Designing a minibinder against ZapB

ZapB is a bacterial cell division protein. The site in question runs along a helix, where exposed methionines, leucines and isoleucines form a greasy stripe bordered by polar and charged residues.

Target sequence: MKEKLEKRLAELKQEYDSGQKMMAELETKQNNLRDTLLRISGAIQILEEELSDEPSEESNGSMVTSSEELVG

Starting minibinder, 94 residues: SSMSLADQLKELIEQLEEILEQLDDMPDDEEIDEAKDANRDLIEQLKDLVKPAEKFEKNIDKFSPKARKEIREMIKDPLEIAREARQLLRKLLR

Structure prediction before any mutation:
């Protein structure tokens, strides 16, 4: 009867609250992981640029693609 | 498939720990050091997901069907991010 509906409503509220709490926790952790991925990608990009002989922004230095034609 | 989300997290942690050991054997380099620091952070972040993933899987009946789907995706996204990071870190070893 009415008590059965109220008990069911309380259960649904608890399920909702549990889901919201866990989703909030996971969202923060996902953002942290994404930031960490960017740090790794950045470190690798810098290493790849150093290996490609690009010592500065515009200077080619006779190595490869870097060129001085760029207008900042 | 047959592996739980928590087991997938634990497997990635082990692989990242192995990569970290290999990076420690490399010559000192500023960018390698940054990658090692990020690897350590990634390992810690994945370890922090293990208990939530286990709690979710053990108590799946306590979540609405909608929440189950969303939470599963929210754990799978970190797994994919970490797998991508693992691939990038392995490039440093080549």
């Amino acid at each position: 009867m009415k008590e059965k509906l109220e008990k069911r409503l309380a259960e649904l509220k608890q399920e909702y609250d549990s889901g919201q709490k866990m989703m909030a926790e996971l969202e923060t952790k996902q953002n942290n992981l994404r930031d960490t991925l960017l740090r790794i990608s950045g470190a690798i990009q810098i290493l790849e640029e150093e290996l490609s002989d690009e010592p500065s922004e515009e200077s080619n230095g006779s190595m490869v693609t870097s060129s001085e034609e760029l207008v900042g | 498939s047959s592996m739980s989300l928590a087991d997938q997290l634990k497997e990635l942690i082990e692989q990242l720990e192995e990569i970290l050991e290999q990076l420690d054997d490399m010559p000192d380099d500023e960018e390698i050091d940054e990658a090692k620091d990020a690897n350590r952070d990634l390992i810690e972040q994945l370890k922090d997901l293990v208990k939530p993933a286990e709690k979710f899987e053990k108590n799946i009946d306590k979540f609405s069907p909608k929440a189950r789907k969303e939470i599963r995706e929210m754990i799978k996204d970190p797994l994919e991010i970490a797998r991508e990071a693992r691939q990038l870190l392995r490039k440093l070893l080549r």

The binder lays its second and third helices, and the loop between them, along this stripe, roughly from target Ser18 to Leu47. Each step makes substitutions in the running best, initially the starting design. Every structure and binding outcome here is computed, and none is measured.

1. Q: What does E31F/D41N do in helix 2?

A: Predicted binding is reduced. Binder Glu31 rests on target Ile46 and Leu47 near the like-charged Glu50, so phenylalanine looks reasonable there. Neutralizing binder Asp41, however, gives up a salt bridge to target Arg39, which may outweigh any benefit. The variant has no reliable pose to check.

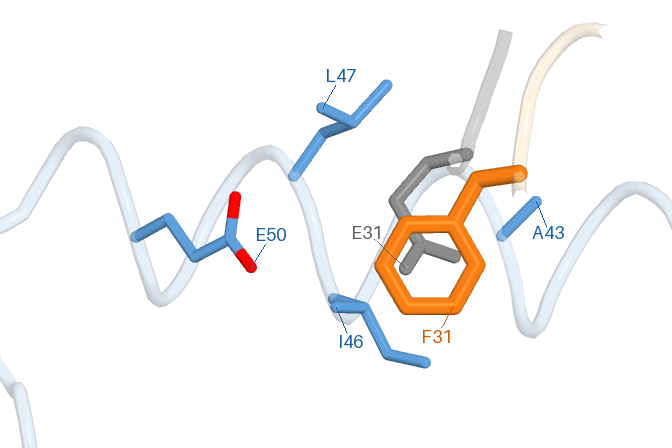
E31F beside target Ile46, Leu47 and Glu50, with the old side chain gray, the new one orange and target residues blue. Only one of the repeated predictions is pictured each time, with dashes for its possible hydrogen bonds; the text goes by what most predictions agree on, which may be fewer bonds.

2. Q: How does A38S/L88W fare, with one substitution in each contacting helix?

A: It sharply reduces predicted binding. Binder Ala38 sits against target Arg39 and Ile40, and binder Leu88 against target Ile40, Ser41 and Ile44. The new contacts are uncertain, but serine may be too polar for this patch, or tryptophan too bulky.

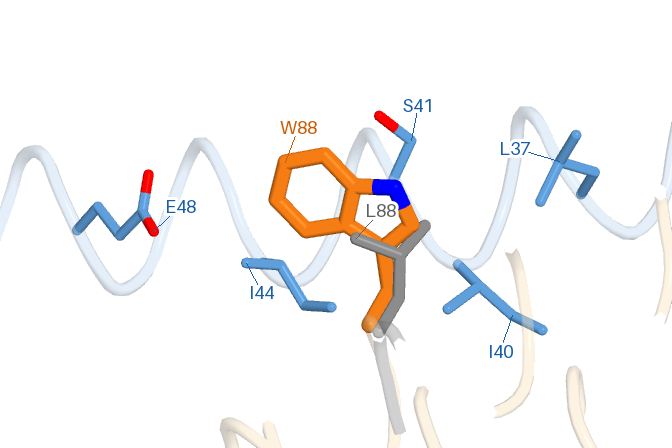
L88W with target Ile40, Ser41 and Ile44.

3. Q: What about S64A/E84P, in the loop and helix 3?

A: Predicted binding is greatly reduced, and no dependable complex emerges. Binder Ser64 only grazes target Glu15, while binder Glu84 lies on target Leu37. Proline disrupts helical hydrogen bonding, making it the likelier culprit.

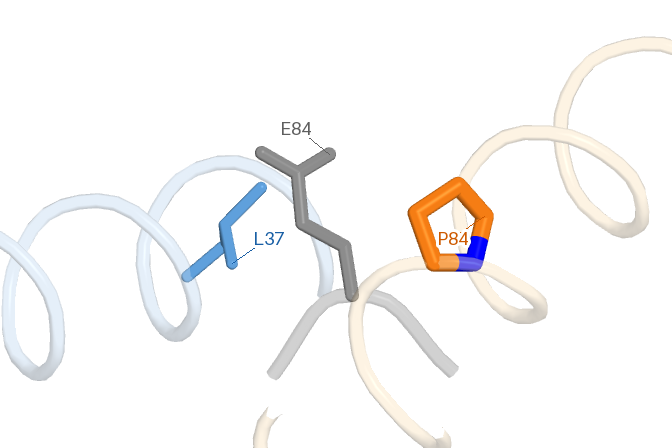
E84P next to target Leu37.

4. Q: What follows from three hydrophobic swaps, L42F/F63I/I75L?

A: A large reduction in predicted binding follows. The original binder residues meet target Leu33, the Ser18/Gly19/Met22 patch and Leu26, respectively. Their replacements cannot be placed reliably, but since all remain greasy, shape probably matters too.

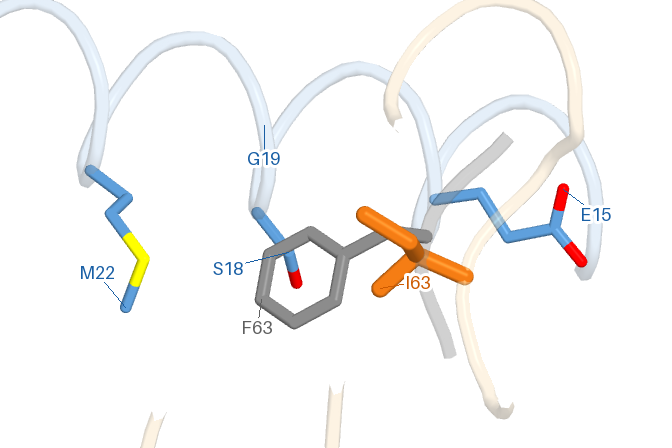
F63I facing target Ser18, Gly19 and Met22.

5. Q: Where does S64G/I81L/E84W lead?

A: Predicted binding is strongly reduced, with no trustworthy pose. Binder Ile81 nestles among target Leu33, Arg34 and Leu37, the last shared with binder Glu84. Different branching beside a large new ring could spoil that fit, and glycine could loosen the loop.

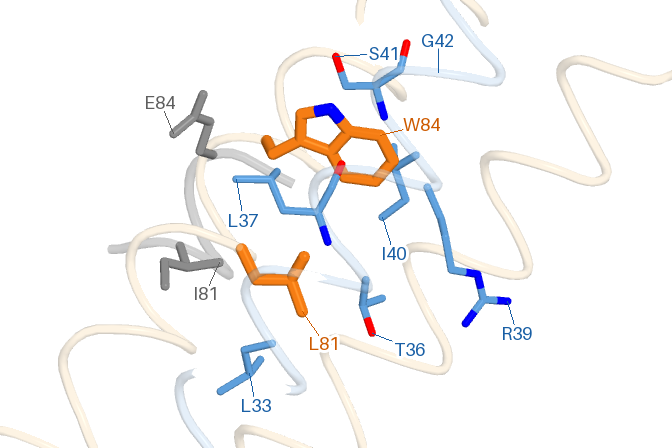
I81L/E84W near target Leu33, Leu37 and Ile40.

6. Q: How does the design respond to D61E/K62G/I81V?

A: Its predicted binding is reduced. Binder Asp61 and Lys62, ending helix 2, only brush target Glu15. Glycine may fray that helix, while valine at 81 offers less surface to target Leu33 and Leu37. The modelled complex is too uncertain to decide between these.

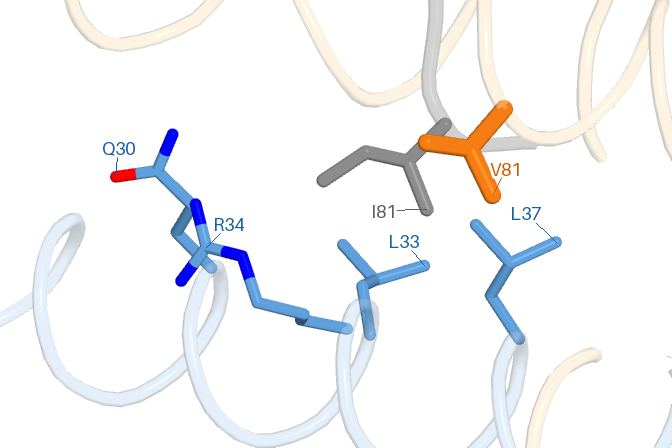
I81V among target Gln30, Leu33, Arg34 and Leu37.

7. Q: What comes of F63H/E70D, in the loop and early helix 3?

A: The pair reduces predicted binding. Binder Phe63 covers target Ser18, Gly19 and Met22, and binder Glu70 leans on target Met23. Histidine is more polar and aspartate shorter, so either might cover the methionines less well, though their placement is unresolved.

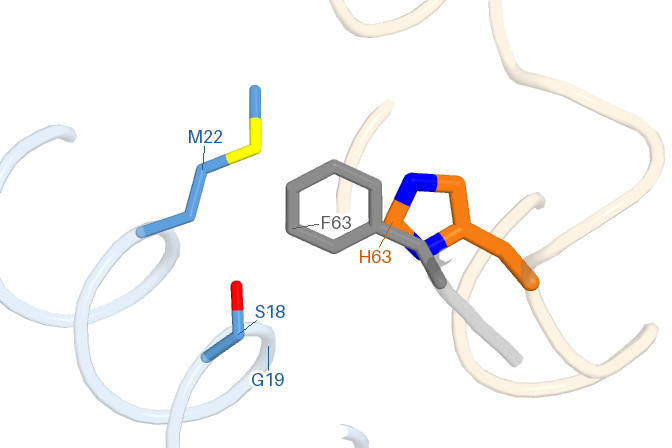
F63H with target Ser18, Gly19 and Met22.

8. Q: What is the effect of D41E/P52R/S64Y?

A: Predicted binding is reduced by a wide margin. Binder Pro52 lightly touches target Lys29 and its neighbors, where arginine could bring crowding and repulsion. Lengthening binder Asp41 might also strain its bridge to target Arg39. No reliable pose confirms either idea.

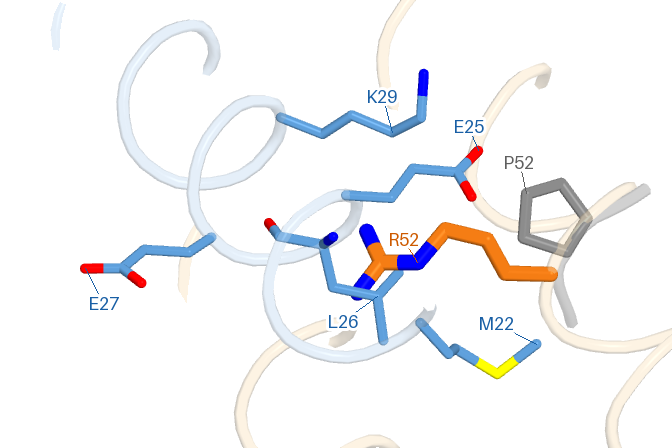
P52R near target Met22, Glu25, Leu26 and Lys29.

9. Q: How does A38Y/E70N/M74F turn out?

A: It greatly reduces predicted binding and leaves the pose uncertain. Binder Met74 lies across target Met23, Leu26 and Glu27, and a rigid ring may follow that surface poorly. Tyrosine may also overfill the space binder Ala38 occupies beside target Arg39 and Ile40.

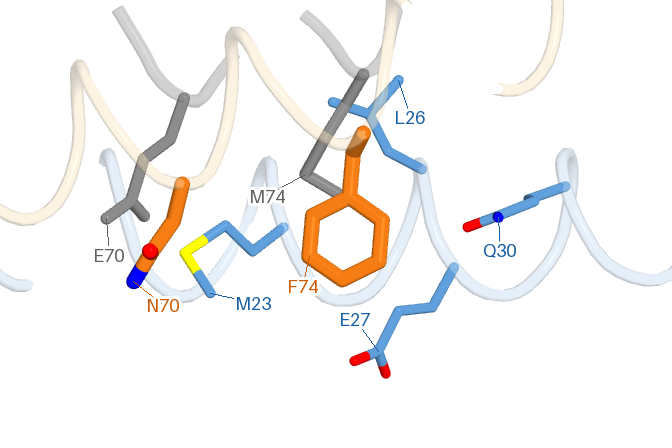
M74F/E70N with target Met23, Leu26 and Glu27.

10. Q: What happens with P52S/K58N, both in helix 2?

A: Predicted binding is greatly improved, making this the running best. Binder Ser52 settles against target Lys29, which proline only skimmed, and binder Asp48 gains a salt bridge to that lysine. Binder Leu42, Phe56 and Asp77 lose contacts, and position 58 has no steady partner before or after. Removing proline plausibly relaxes the helix, although neither substitution is tested alone.

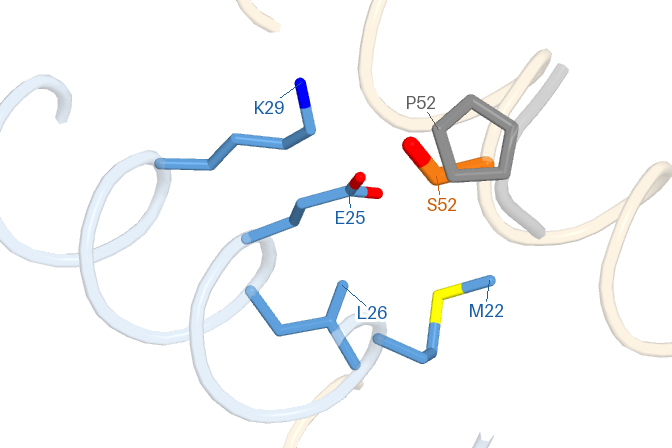
P52S beside target Met22, Glu25, Leu26 and Lys29.

11. Q: What does S52N/D61L do to this design?

A: It sharply reduces predicted binding. The binder adopts a different pose, with Asn52 leaving target Lys29 to graze distant Ile44 and Glu48, while binder Leu61 finds no steady partner. Position 52 may need a small side chain, or exposed leucine may be unfavorable.

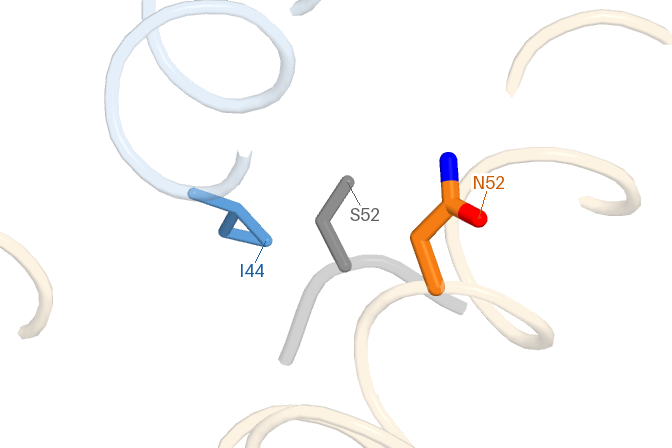
S52N with target Ile44.

12. Q: How does F63L/E84N/L92I compare with the running best?

A: Predicted binding is much reduced, and the binder cannot be placed with confidence. The ring over target Gly19 disappears, and the side chains meeting target Leu37 and Ile44 both change. Lost packing or a less stable helix 3 could be responsible.

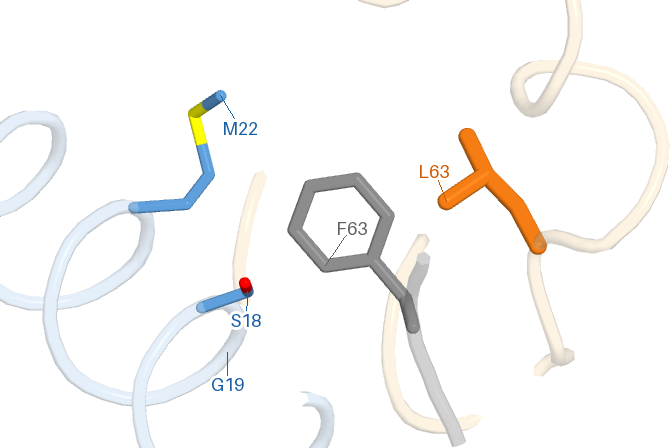
F63L near target Ser18, Gly19 and Met22.

13. Q: What results from E34Q/D48E/L88V?

A: Reduced predicted binding results. Binder positions 34 and 48 lose their salt bridges to target Arg39 and Lys29, respectively. The shorter binder Val88 keeps target Ile40 and Ile44 but no longer packs against Ser41. Any of these losses could contribute.

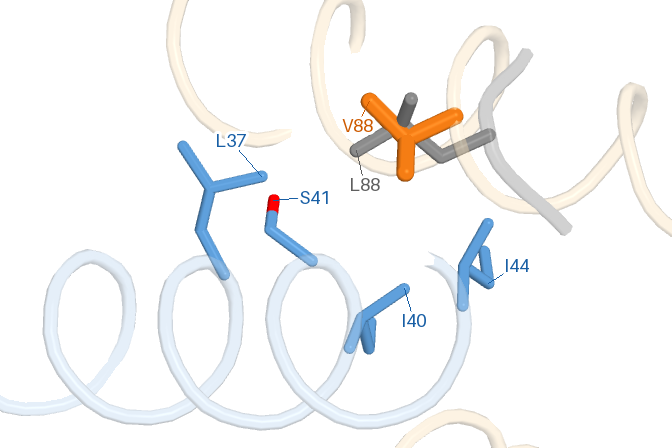
L88V beside target Ile40, Ser41 and Ile44.

14. Q: And D48E/A67H/P78N, spanning helices 2 and 3?

A: Predicted binding is improved, and all three substitutions enter the running best. Where alanine made only glancing contact, binder His67 lies against target Tyr16 and Gly19 and hydrogen-bonds to Gln20. Binder Asn78 keeps proline's packing with target Gln30 and Leu33, adding hydrogen bonds to Gln30 and the Leu26 backbone. These gains seem to outweigh the lost salt bridge at 48 and some lost helix 2 packing.

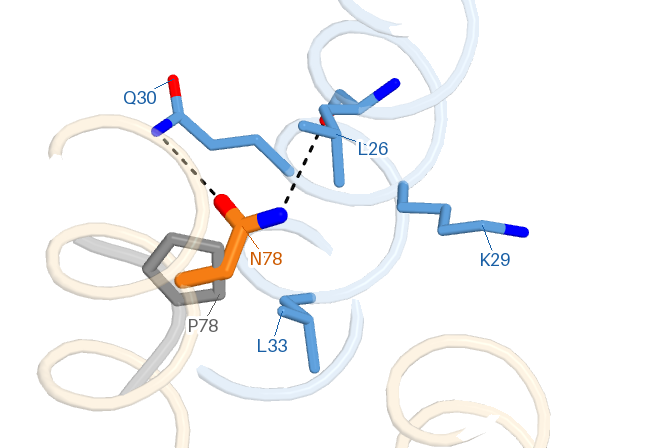
P78N among target Leu26, Lys29, Gln30 and Leu33.

15. Q: What do the charge changes in K55E/E70Q bring?

A: Predicted binding is essentially unchanged, so the running best stays. Binder positions 55 and 70 still touch target Met22 and Met23, though the new glutamate lies near target Glu25 and binder Ile71 loses target Met23. The side chains' carbon stems may matter more than their charges.

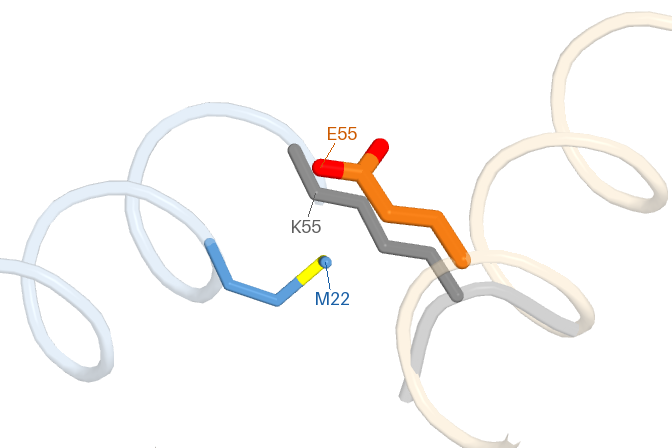
K55E next to target Met22.

16. Q: How does A82L/A85R play out in helix 3?

A: Predicted binding is heavily reduced. Both alanines scarcely reach the target, whereas both replacements press on target Leu37, and the arginine hydrogen-bonds to target Ser41. Yet binder Asn78 loses its hydrogen bonds, and binder Gln45 loses its bond to the target Asn32 backbone. Added bulk probably shifts the helices out of position.

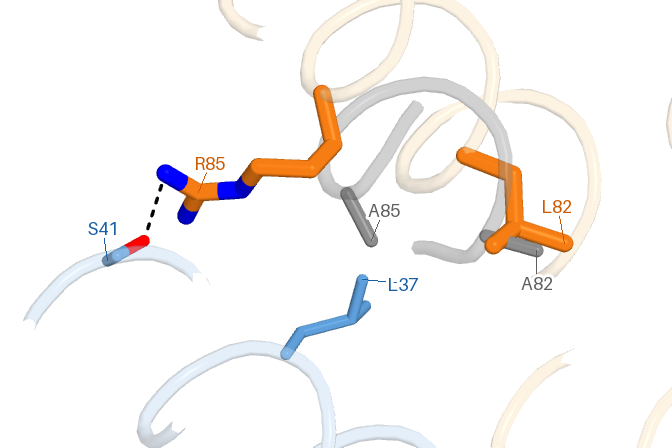
A82L/A85R with target Leu37 and Ser41.

17. Q: What happens under D33N/H67A/N78P?

A: This reduces predicted binding. Binder Ala67 gives up target Tyr16 and Gln20, and binder Pro78 keeps its packing but cannot donate hydrogen bonds to target Leu26 or Gln30. Binder position 33 has no steady contact either way, suggesting that His67, Asn78 or both drive the gain in step 14.

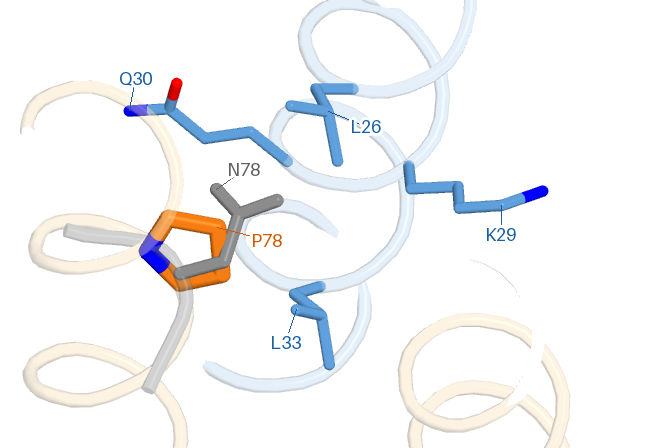
N78P facing target Leu26, Gln30 and Leu33.

18. Q: What of the larger side chains in S64Y/N78M/A85W?

A: Predicted binding is reduced. Binder Tyr64 now engages target Glu15 and Tyr16, and binder Trp85 covers target Leu37 and Ile40. Binder Met78 packs more broadly but lacks asparagine's hydrogen bonds, and binder His67 loses its bond to target Gln20. Extra packing apparently fails to replace those polar contacts.

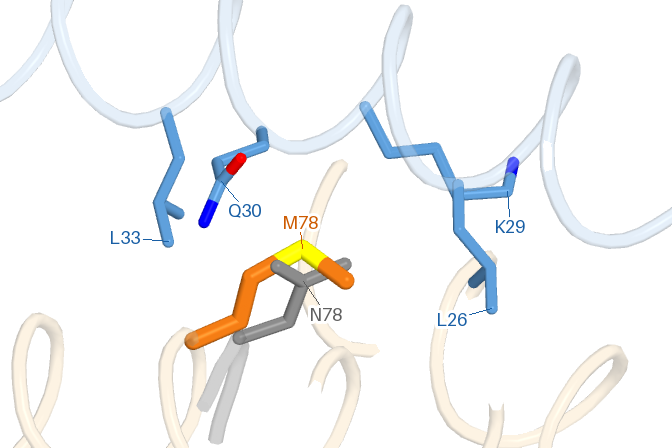
N78M with target Leu26, Lys29, Gln30 and Leu33.

19. Q: How does E30K/F63Y fare?

A: It leaves predicted binding about the same and is not carried forward. Binder Tyr63 covers target Ser18, Gly19 and Met22 just as phenylalanine does, and binder position 30 still has no steady contact. A flat six-membered ring seems to suit the space over glycine.

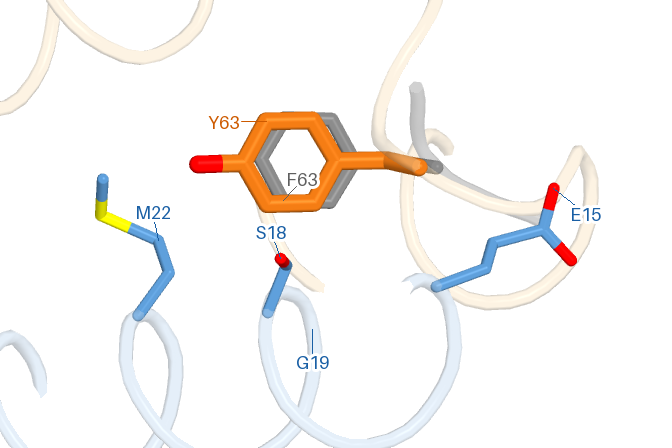
F63Y beside target Ser18, Gly19 and Met22.

The overall best is the design from step 14, carrying D48E/P52S/K58N/A67H/P78N. Its predicted binding is greatly improved over the start, and its interface is modelled with confidence.

Final sequence: SSMSLADQLKELIEQLEEILEQLDDMPDDEEIDEAKDANRDLIEQLKELVKSAEKFENNIDKFSPKHRKEIREMIKDNLEIAREARQLLRKLLR

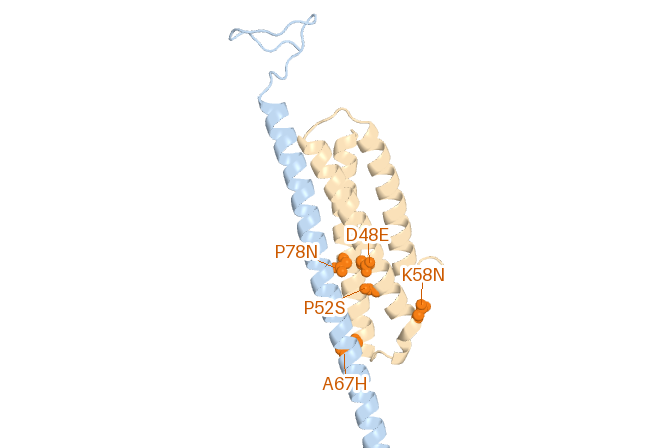
The whole final complex, with the target pale blue, the binder pale orange and side chains that differ from the start as orange spheres.

The predictions favor a closely fitted hydrophobic strip on binder helix 3. Binder Ile71, Met74 and Ile75 cover the target from Met22 to Leu26, binder Ile81 meets target Leu33 and Leu37, and binder Leu88, Leu89 and Leu92 cover target Ile40 and Ile44. In the loop, position 63 accepts phenylalanine or tyrosine over target Gly19.

Around that strip, the models favor well-placed polar groups: binder His67 to target Gln20, Asn78 to target Gln30 and the Leu26 backbone, Gln45 to target Asn32 and Thr36, Asp41 to target Arg39, and Lys91 to target Glu48. They also prefer small residues, with serine at binder position 52 and alanine at 38, 82 and 85.

The predictions argue against proline within the contacting helices, bulk at those small positions, and trading hydrogen bonds for extra packing. Because the substitutions always come in groups, each single-position preference remains an inference.